# A helical minibinder against molybdopterin-guanine dinucleotide biosynthesis protein B

The starting design is a 63-residue minibinder that lays its first two helices against a largely helical face of molybdopterin-guanine dinucleotide biosynthesis protein B from Bacteroidota.

Target sequence: MNKVIGLWGVASTGKTTTLNLLIDLLEVATTDCPMPTPQPERVERRKAFIYNGFKIGIATGGDTDDIVKENCAFFDDEKCDIVFSATRKRYDSGSHIELTNYAERFGLSVTWIEKDTDTTSRTKYIVNLQQALDLLDMI

Starting design: MSRRFKILLALIERFAQSDDPDEVAALGTLIKKAAERSDEMSPEEVREVERRFEEELRRRRRR

The two are predicted to dock like this:
């Protein structure tokens, strides 16, 4: 395990959509496929890739601690080197604490990324795709 | 072919095929920004991205 990345924000801020776009970008980068049609909202996926010599794990859901536990089990099963999970930012025993505990098992701290929600001059689609491209650049 | 180049070509293809004006505007902005910031592409790959993007912009003005 080299890096644990948490995309955090309140519910319905586009975390799942952004991480689905990251999956789609990795599909394009690792295969000869065209850019997929965007996933319907609320579609949650877990996927792994080989990219830049790393095993990359992406889990698009993370609103509860149970979901994050499932994400971490997926990352363990896939033997990931770099992982992305959504979480909420709450102080109680929640999704963000569960991901923090996961990273600590490897002697790591979570790299926290706040969901970009600034739509004053950009549509939600461009905000989410821009952030997905930024996340891709962290690999 | 670099992986960044593959991604940008895929975004240009989606830009060309989209009938949603908001998606078209968003993709156009992102393609320009991503091409300017990439150090993963050769100068020839950058020029090809720019050429294909400009071609699709010209085709849209004719619709």

On binder helix 1, Ile7, Ala10, Leu11 and Arg14 rest against target Ala29, Val28, Met35 and Pro38, respectively. Binder Arg3 meets target Tyr51 and Asn52, while binder Arg4 and Lys6 form salt bridges with target Asp137 and Asp32. On helix 2, Glu23, Ala26, Leu27 and Leu30 cover the target's Tyr125, Ile126, Leu129 and Gln130.

Every structure and effect described here comes from computational prediction, not measurement. Each candidate edits the binder's best design so far and is compared with it.

## The edges of the interface

The first candidate, p.Lys33Asn, leaves the modelled interaction about the same. Lys33 on helix 2 only grazes target Gln130, and the shorter asparagine finds no lasting partner, so little seems to be at stake. Binder Arg37 gains a salt bridge with target Asp134, but the edit is not kept.

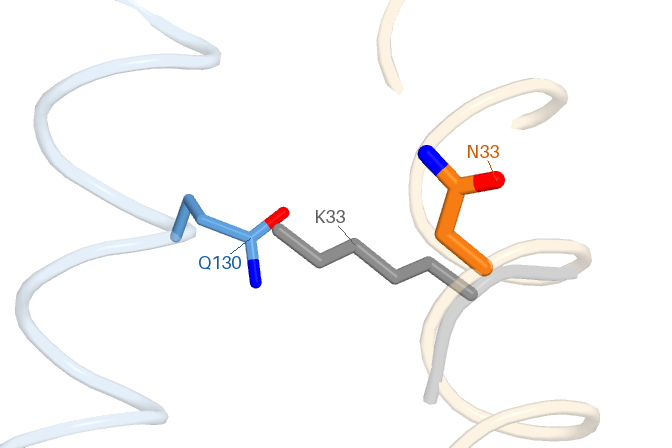
The p.Lys33Asn edit near target Gln130, with the old side chain gray, the new one orange and target residues blue. Here and below, any dashes link polar atoms that lie close in one sampled model; some don't hold up in repeat predictions, and the text doesn't count them.

On helix 1, p.Glu13Asp is predicted to be tolerated, without benefit. Shortening the acid removes only a glancing contact with target Pro34, and Glu13 stays.

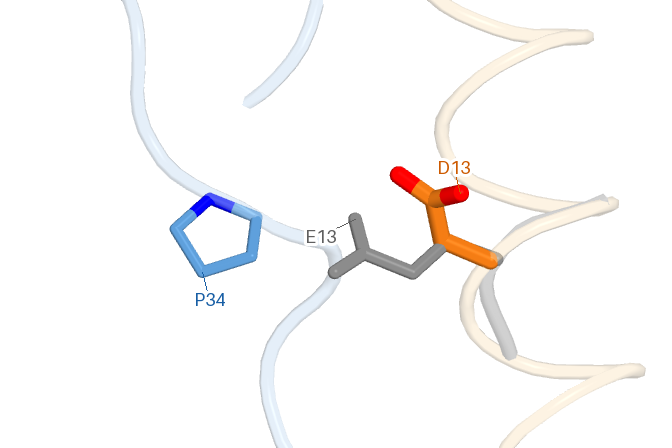
The p.Glu13Asp edit beside target Pro34.

## The packing faces of helices 1 and 2

With p.Arg14Tyr, the design is about as likely to bind as before, by the model. The ring lies against target Met35 and Tyr125, whereas arginine lay against Pro38. Binder Phe15 also takes over from Glu23 in touching target Tyr125. This looks like an even trade, and the starting design stands.

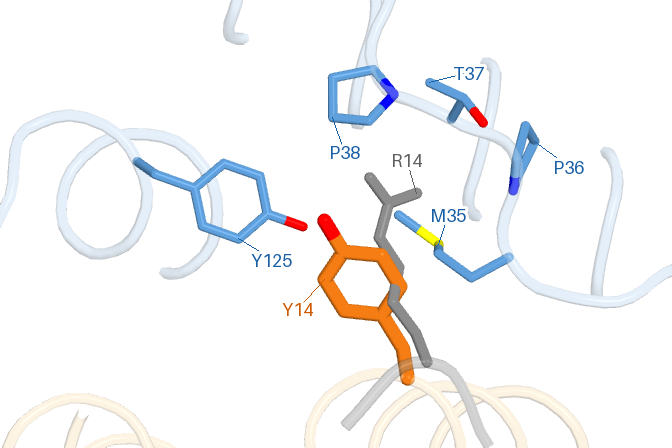
The p.Arg14Tyr edit among target Met35, Pro38 and Tyr125.

Together, p.Arg4Met and p.Ile7Glu are predicted to destabilize the complex severely, and are dropped. The model cannot place this binder with confidence, so its contacts are unknown. Methionine cannot keep the salt bridge to target Asp137, and glutamate brings a charge to where isoleucine met the nonpolar target Ala29. Either could be responsible.

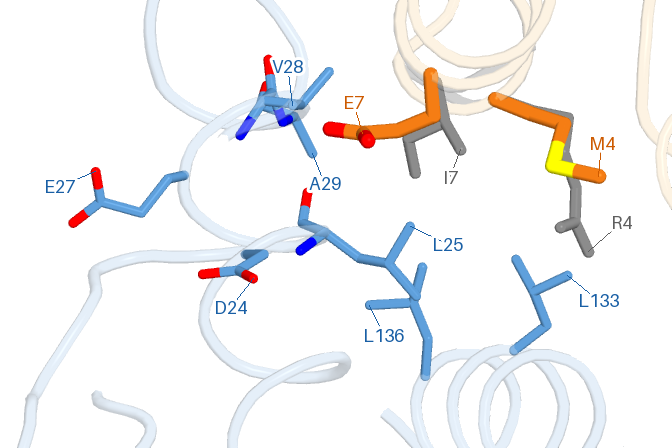
The p.Arg4Met and p.Ile7Glu edits laid onto the earlier pose, near target Leu25, Val28, Ala29 and Leu136.

The pair p.Leu11Asn and p.Ala26Arg is computed to be highly unfavorable, with no reliable pose, and is discarded. Leu11 had been against target Met35, and Ala26 against target Tyr125 and Ile126. A polar amide may suit the first site poorly, and a long charged chain may crowd the second, but the effects cannot be separated.

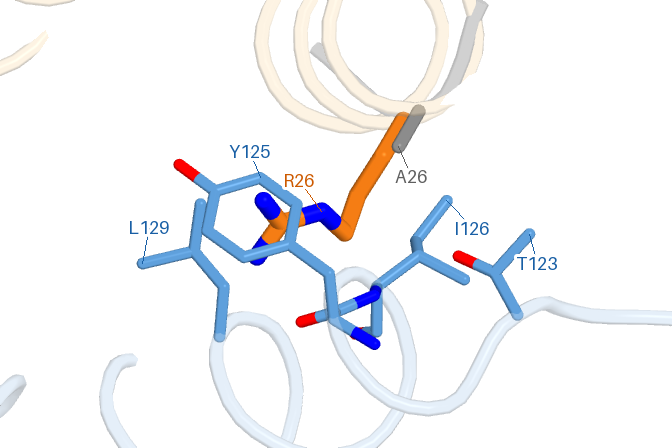
The p.Ala26Arg edit laid onto the earlier pose, near target Tyr125 and Ile126.

Combining p.Ile7Tyr with p.Arg14Gln makes the modelled interaction far weaker. No trustworthy pose shows what becomes of the old contacts with target Ala29 and Pro38. Tyrosine may be too bulky at position 7, though the glutamine could also contribute. Neither is kept.

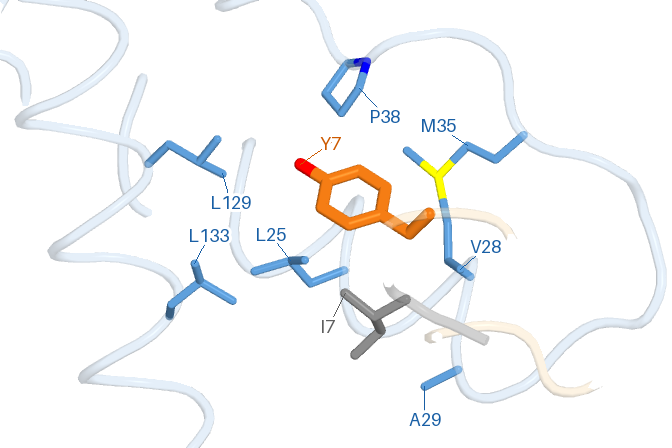
The p.Ile7Tyr edit among target Leu25, Val28, Ala29 and Leu133.

## The two ends of helix 2

The edit p.Ala34Arg is predicted to stabilize the complex. Alanine had no stable contact, whereas arginine lies along target Leu133 and forms a salt bridge with target Asp137, which binder Arg4 gives up. Its long hydrocarbon stem and charged tip plausibly suit a leucine next to an acid. Helix 1 also gains packing, with Arg3, Lys6 and Ile7 against target Asn52, Ala29 and Leu25, respectively. This becomes the best design so far.

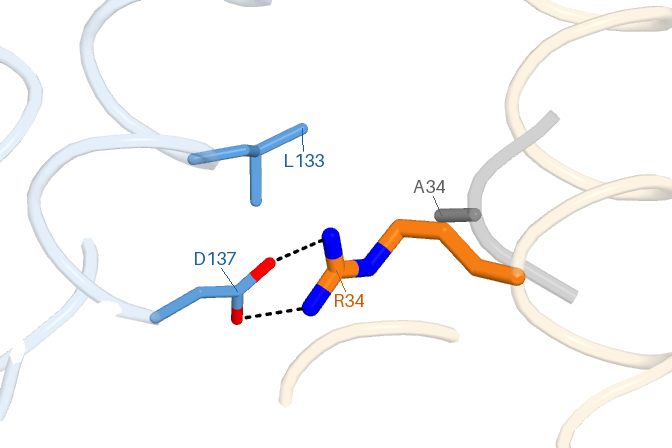
The p.Ala34Arg edit with target Leu133 and Asp137.

At the other end of the helix, p.Asp22Glu is computed to be neutral. Aspartate has no regular partner, and the longer glutamate just brushes target Thr123. The edit is set aside.

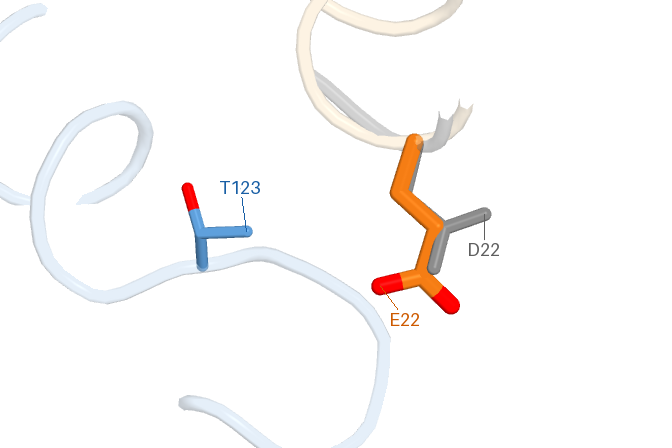
The p.Asp22Glu edit near target Thr123.

## Helix 1 and the target loops

With p.Arg14Leu, the modelled interaction gets stronger. In the best design so far, Arg14 only skims target Met35, Pro36 and Tyr125, while leucine settles against Met35 and Pro38. A compact nonpolar side chain probably fits this methionine and proline surface better than the charged arginine or the larger tyrosine. Leu14 is carried forward.

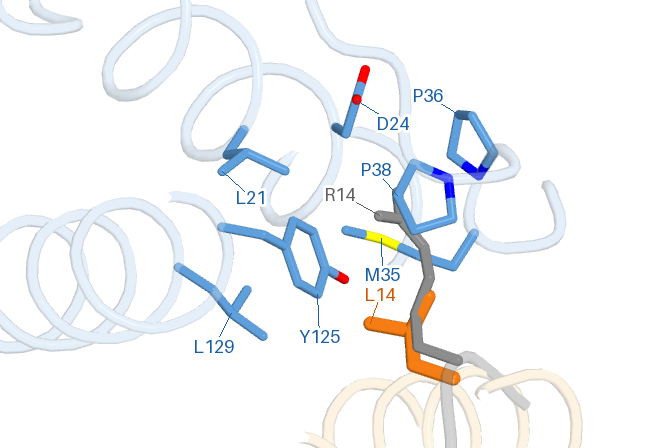
The p.Arg14Leu edit among target Met35, Pro36, Pro38 and Tyr125.

A candidate carrying p.Leu14Phe and p.Glu23Leu is much less likely to bind, by the model. Phenylalanine touches more of the target loop, from Met35 through Pro38. On helix 2, however, Leu23 keeps only the contact with target Ile126, losing glutamate's packing and hydrogen bond with target Thr123. Despite some gains elsewhere, binder Lys6 leaves target Ala29, and Ile7 leaves target Leu25 and Leu136. The ring may displace helix 1, or the lost hydrogen bond may matter more. Both edits are dropped.

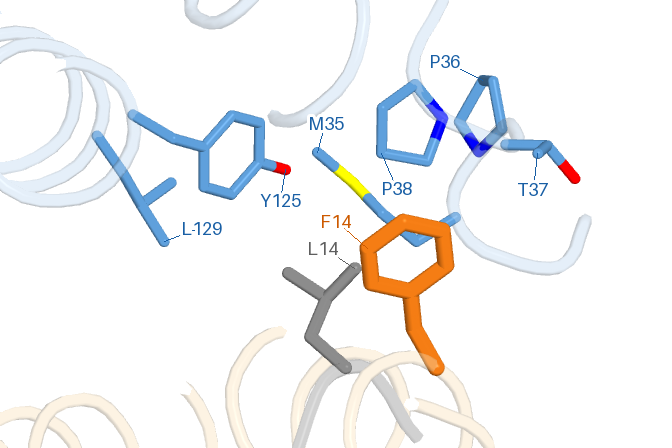
The p.Leu14Phe edit beside the target loop from Met35 to Pro38.

Making p.Arg3Pro and p.Leu57Arg together is predicted to be advantageous. Proline keeps the contact with target Tyr51 and adds target Ala29, giving up arginine's hydrogen bond to target Asn52. Proline is often comfortable in a helix's first turn, and its ring offers a nonpolar surface. Position 57 on helix 3 has no lasting target contact with either residue. Pro3 is thus the likelier cause, but neither edit is tested alone. Both are carried forward.

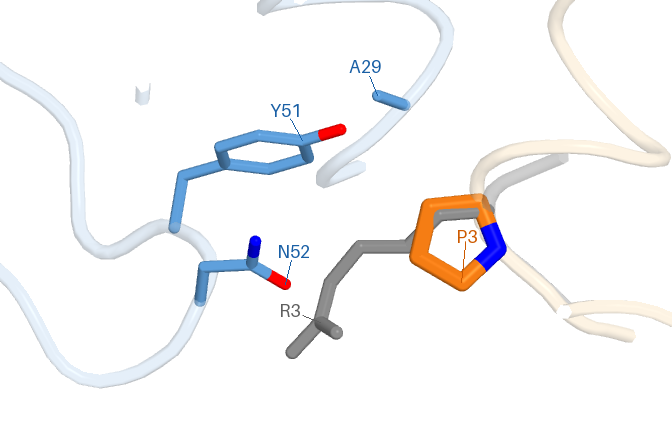
The p.Arg3Pro edit with target Ala29, Tyr51 and Asn52.

## Charged residues on and around helix 2

On this background, p.Asp22Glu again makes no clear predicted difference. Glutamate grazes target Thr123, while binder Glu23 loses its hydrogen bond to that residue and binder Arg37 loses a salt bridge to target Asp137. Neither link appears essential, and Asp22 stays.

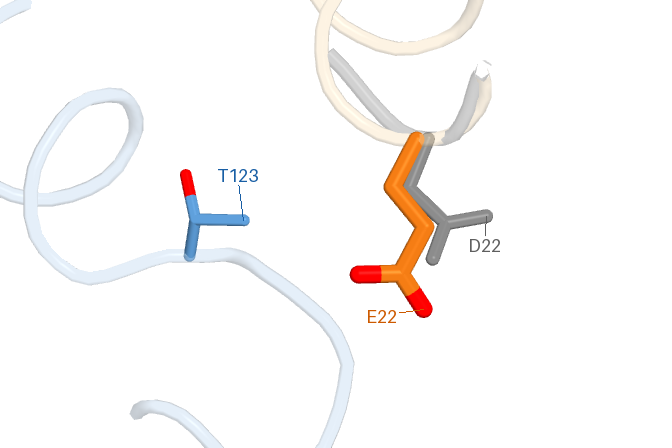
The p.Asp22Glu edit beside target Thr123.

The charge reversal p.Arg37Glu is predicted to be tolerated, with no gain. This loop position loses its salt bridge to target Asp137, but binder Arg4 picks one up, which may compensate. Arg37 is retained.

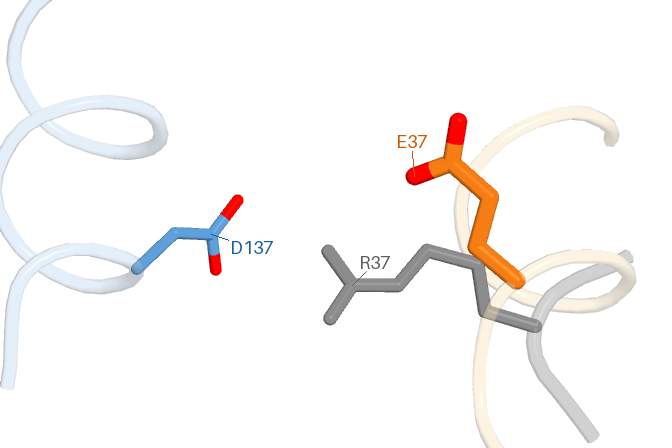
The p.Arg37Glu edit near target Asp137.

Pairing p.Asp22Glu with p.Lys33Arg leaves the modelled interaction essentially unchanged. Neither original residue has a steady partner, and the replacements only just reach target Thr123 and Gln130, respectively. Neither is adopted.

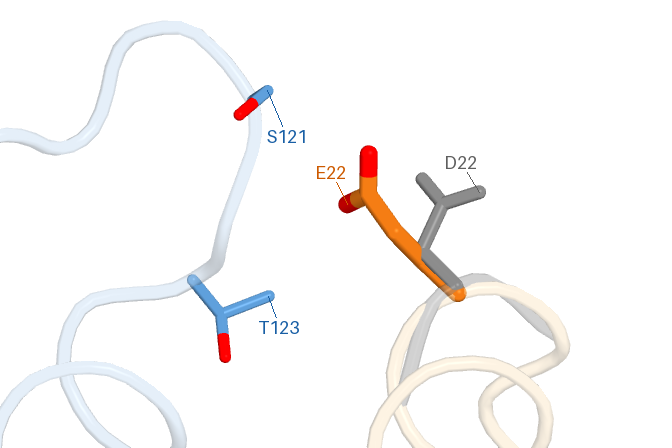
The p.Asp22Glu edit near target Ser121 and Thr123.

## Positions 14 and 34 and the loop after helix 2

The reversions p.Leu14Arg and p.Arg34Ala are predicted to be very damaging together. Arg14 trades packing on target Met35 and Pro38 for hydrogen bonds to target Tyr125 and the backbone of Pro36. Ala34 loses both target Leu133 and Asp137, and binder Ile7 comes away from target Leu25, Val28 and Leu136. Binder Arg4 regains Asp137 and helix 2 picks up some packing, apparently too little to compensate. The result agrees with the separate gains from Leu14 and Arg34, which both stay.

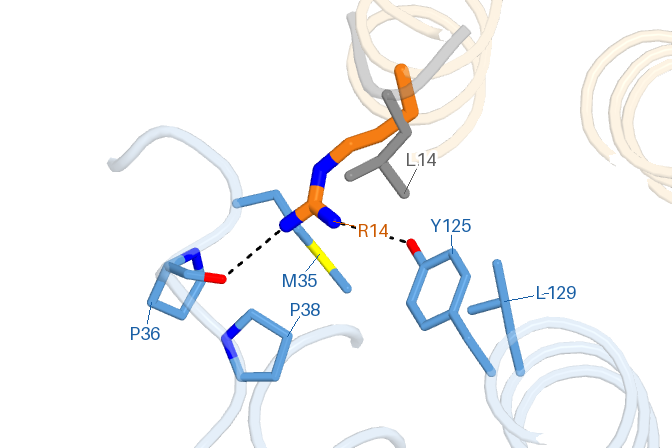
The p.Leu14Arg edit among target Met35, Pro36, Pro38 and Tyr125.

In the loop, p.Glu40Ala is computed to have little effect. Neither residue holds a contact with the target, although binder Arg37 loses its salt bridge to target Asp137. The edit is not kept.

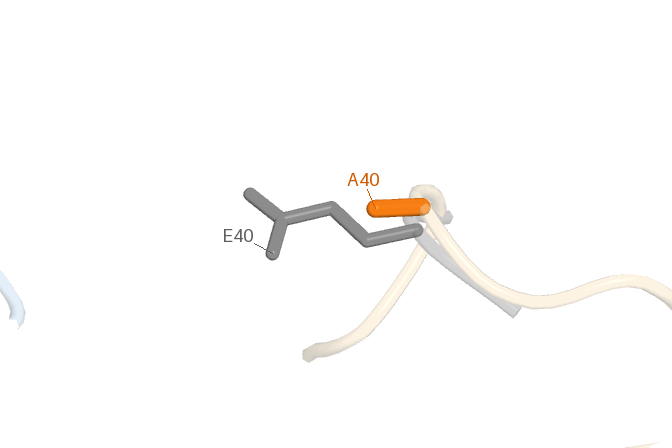
The p.Glu40Ala edit, with no target residue close enough to be drawn.

## What the target wants from a binder

The best design overall carries p.Arg3Pro, p.Arg14Leu, p.Ala34Arg and p.Leu57Arg. Its predicted interface is confident, and by the model it is far more likely to bind than the starting design.

Final design: MSPRFKILLALIELFAQSDDPDEVAALGTLIKKRAERSDEMSPEEVREVERRFEEERRRRRRR

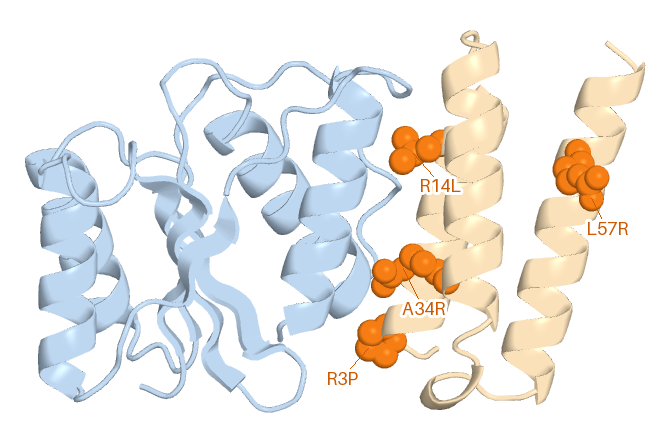
The final complex, with the target pale blue, the binder pale orange and side chains that differ from the start as orange spheres.

The predictions favor a nonpolar core with polar links at its edges. On helix 1, Ile7 sits among target Leu25, Val28, Ala29 and Leu136, supported by Lys6, Ala10 and Leu11. Position 14 does best with leucine against target Met35 and Pro38. Proline at position 3 fits against target Ala29 and Tyr51, though it shares its credit with Arg57.

On helix 2, Ala26, Leu27 and Leu30 cover target Ile126, Gln130 and Leu133, and Glu23 meets target Thr123. Position 34 favors arginine, which both covers target Leu133 and pairs with Asp137. The edits tried at binder positions 13, 22, 33, 37 and 40 change little.

The predictions argue against charge or extra bulk at positions 7 and 26, a polar residue at 11, and Phe14 combined with Leu23. These warnings all come from paired edits, so the blame on any single residue remains an inference.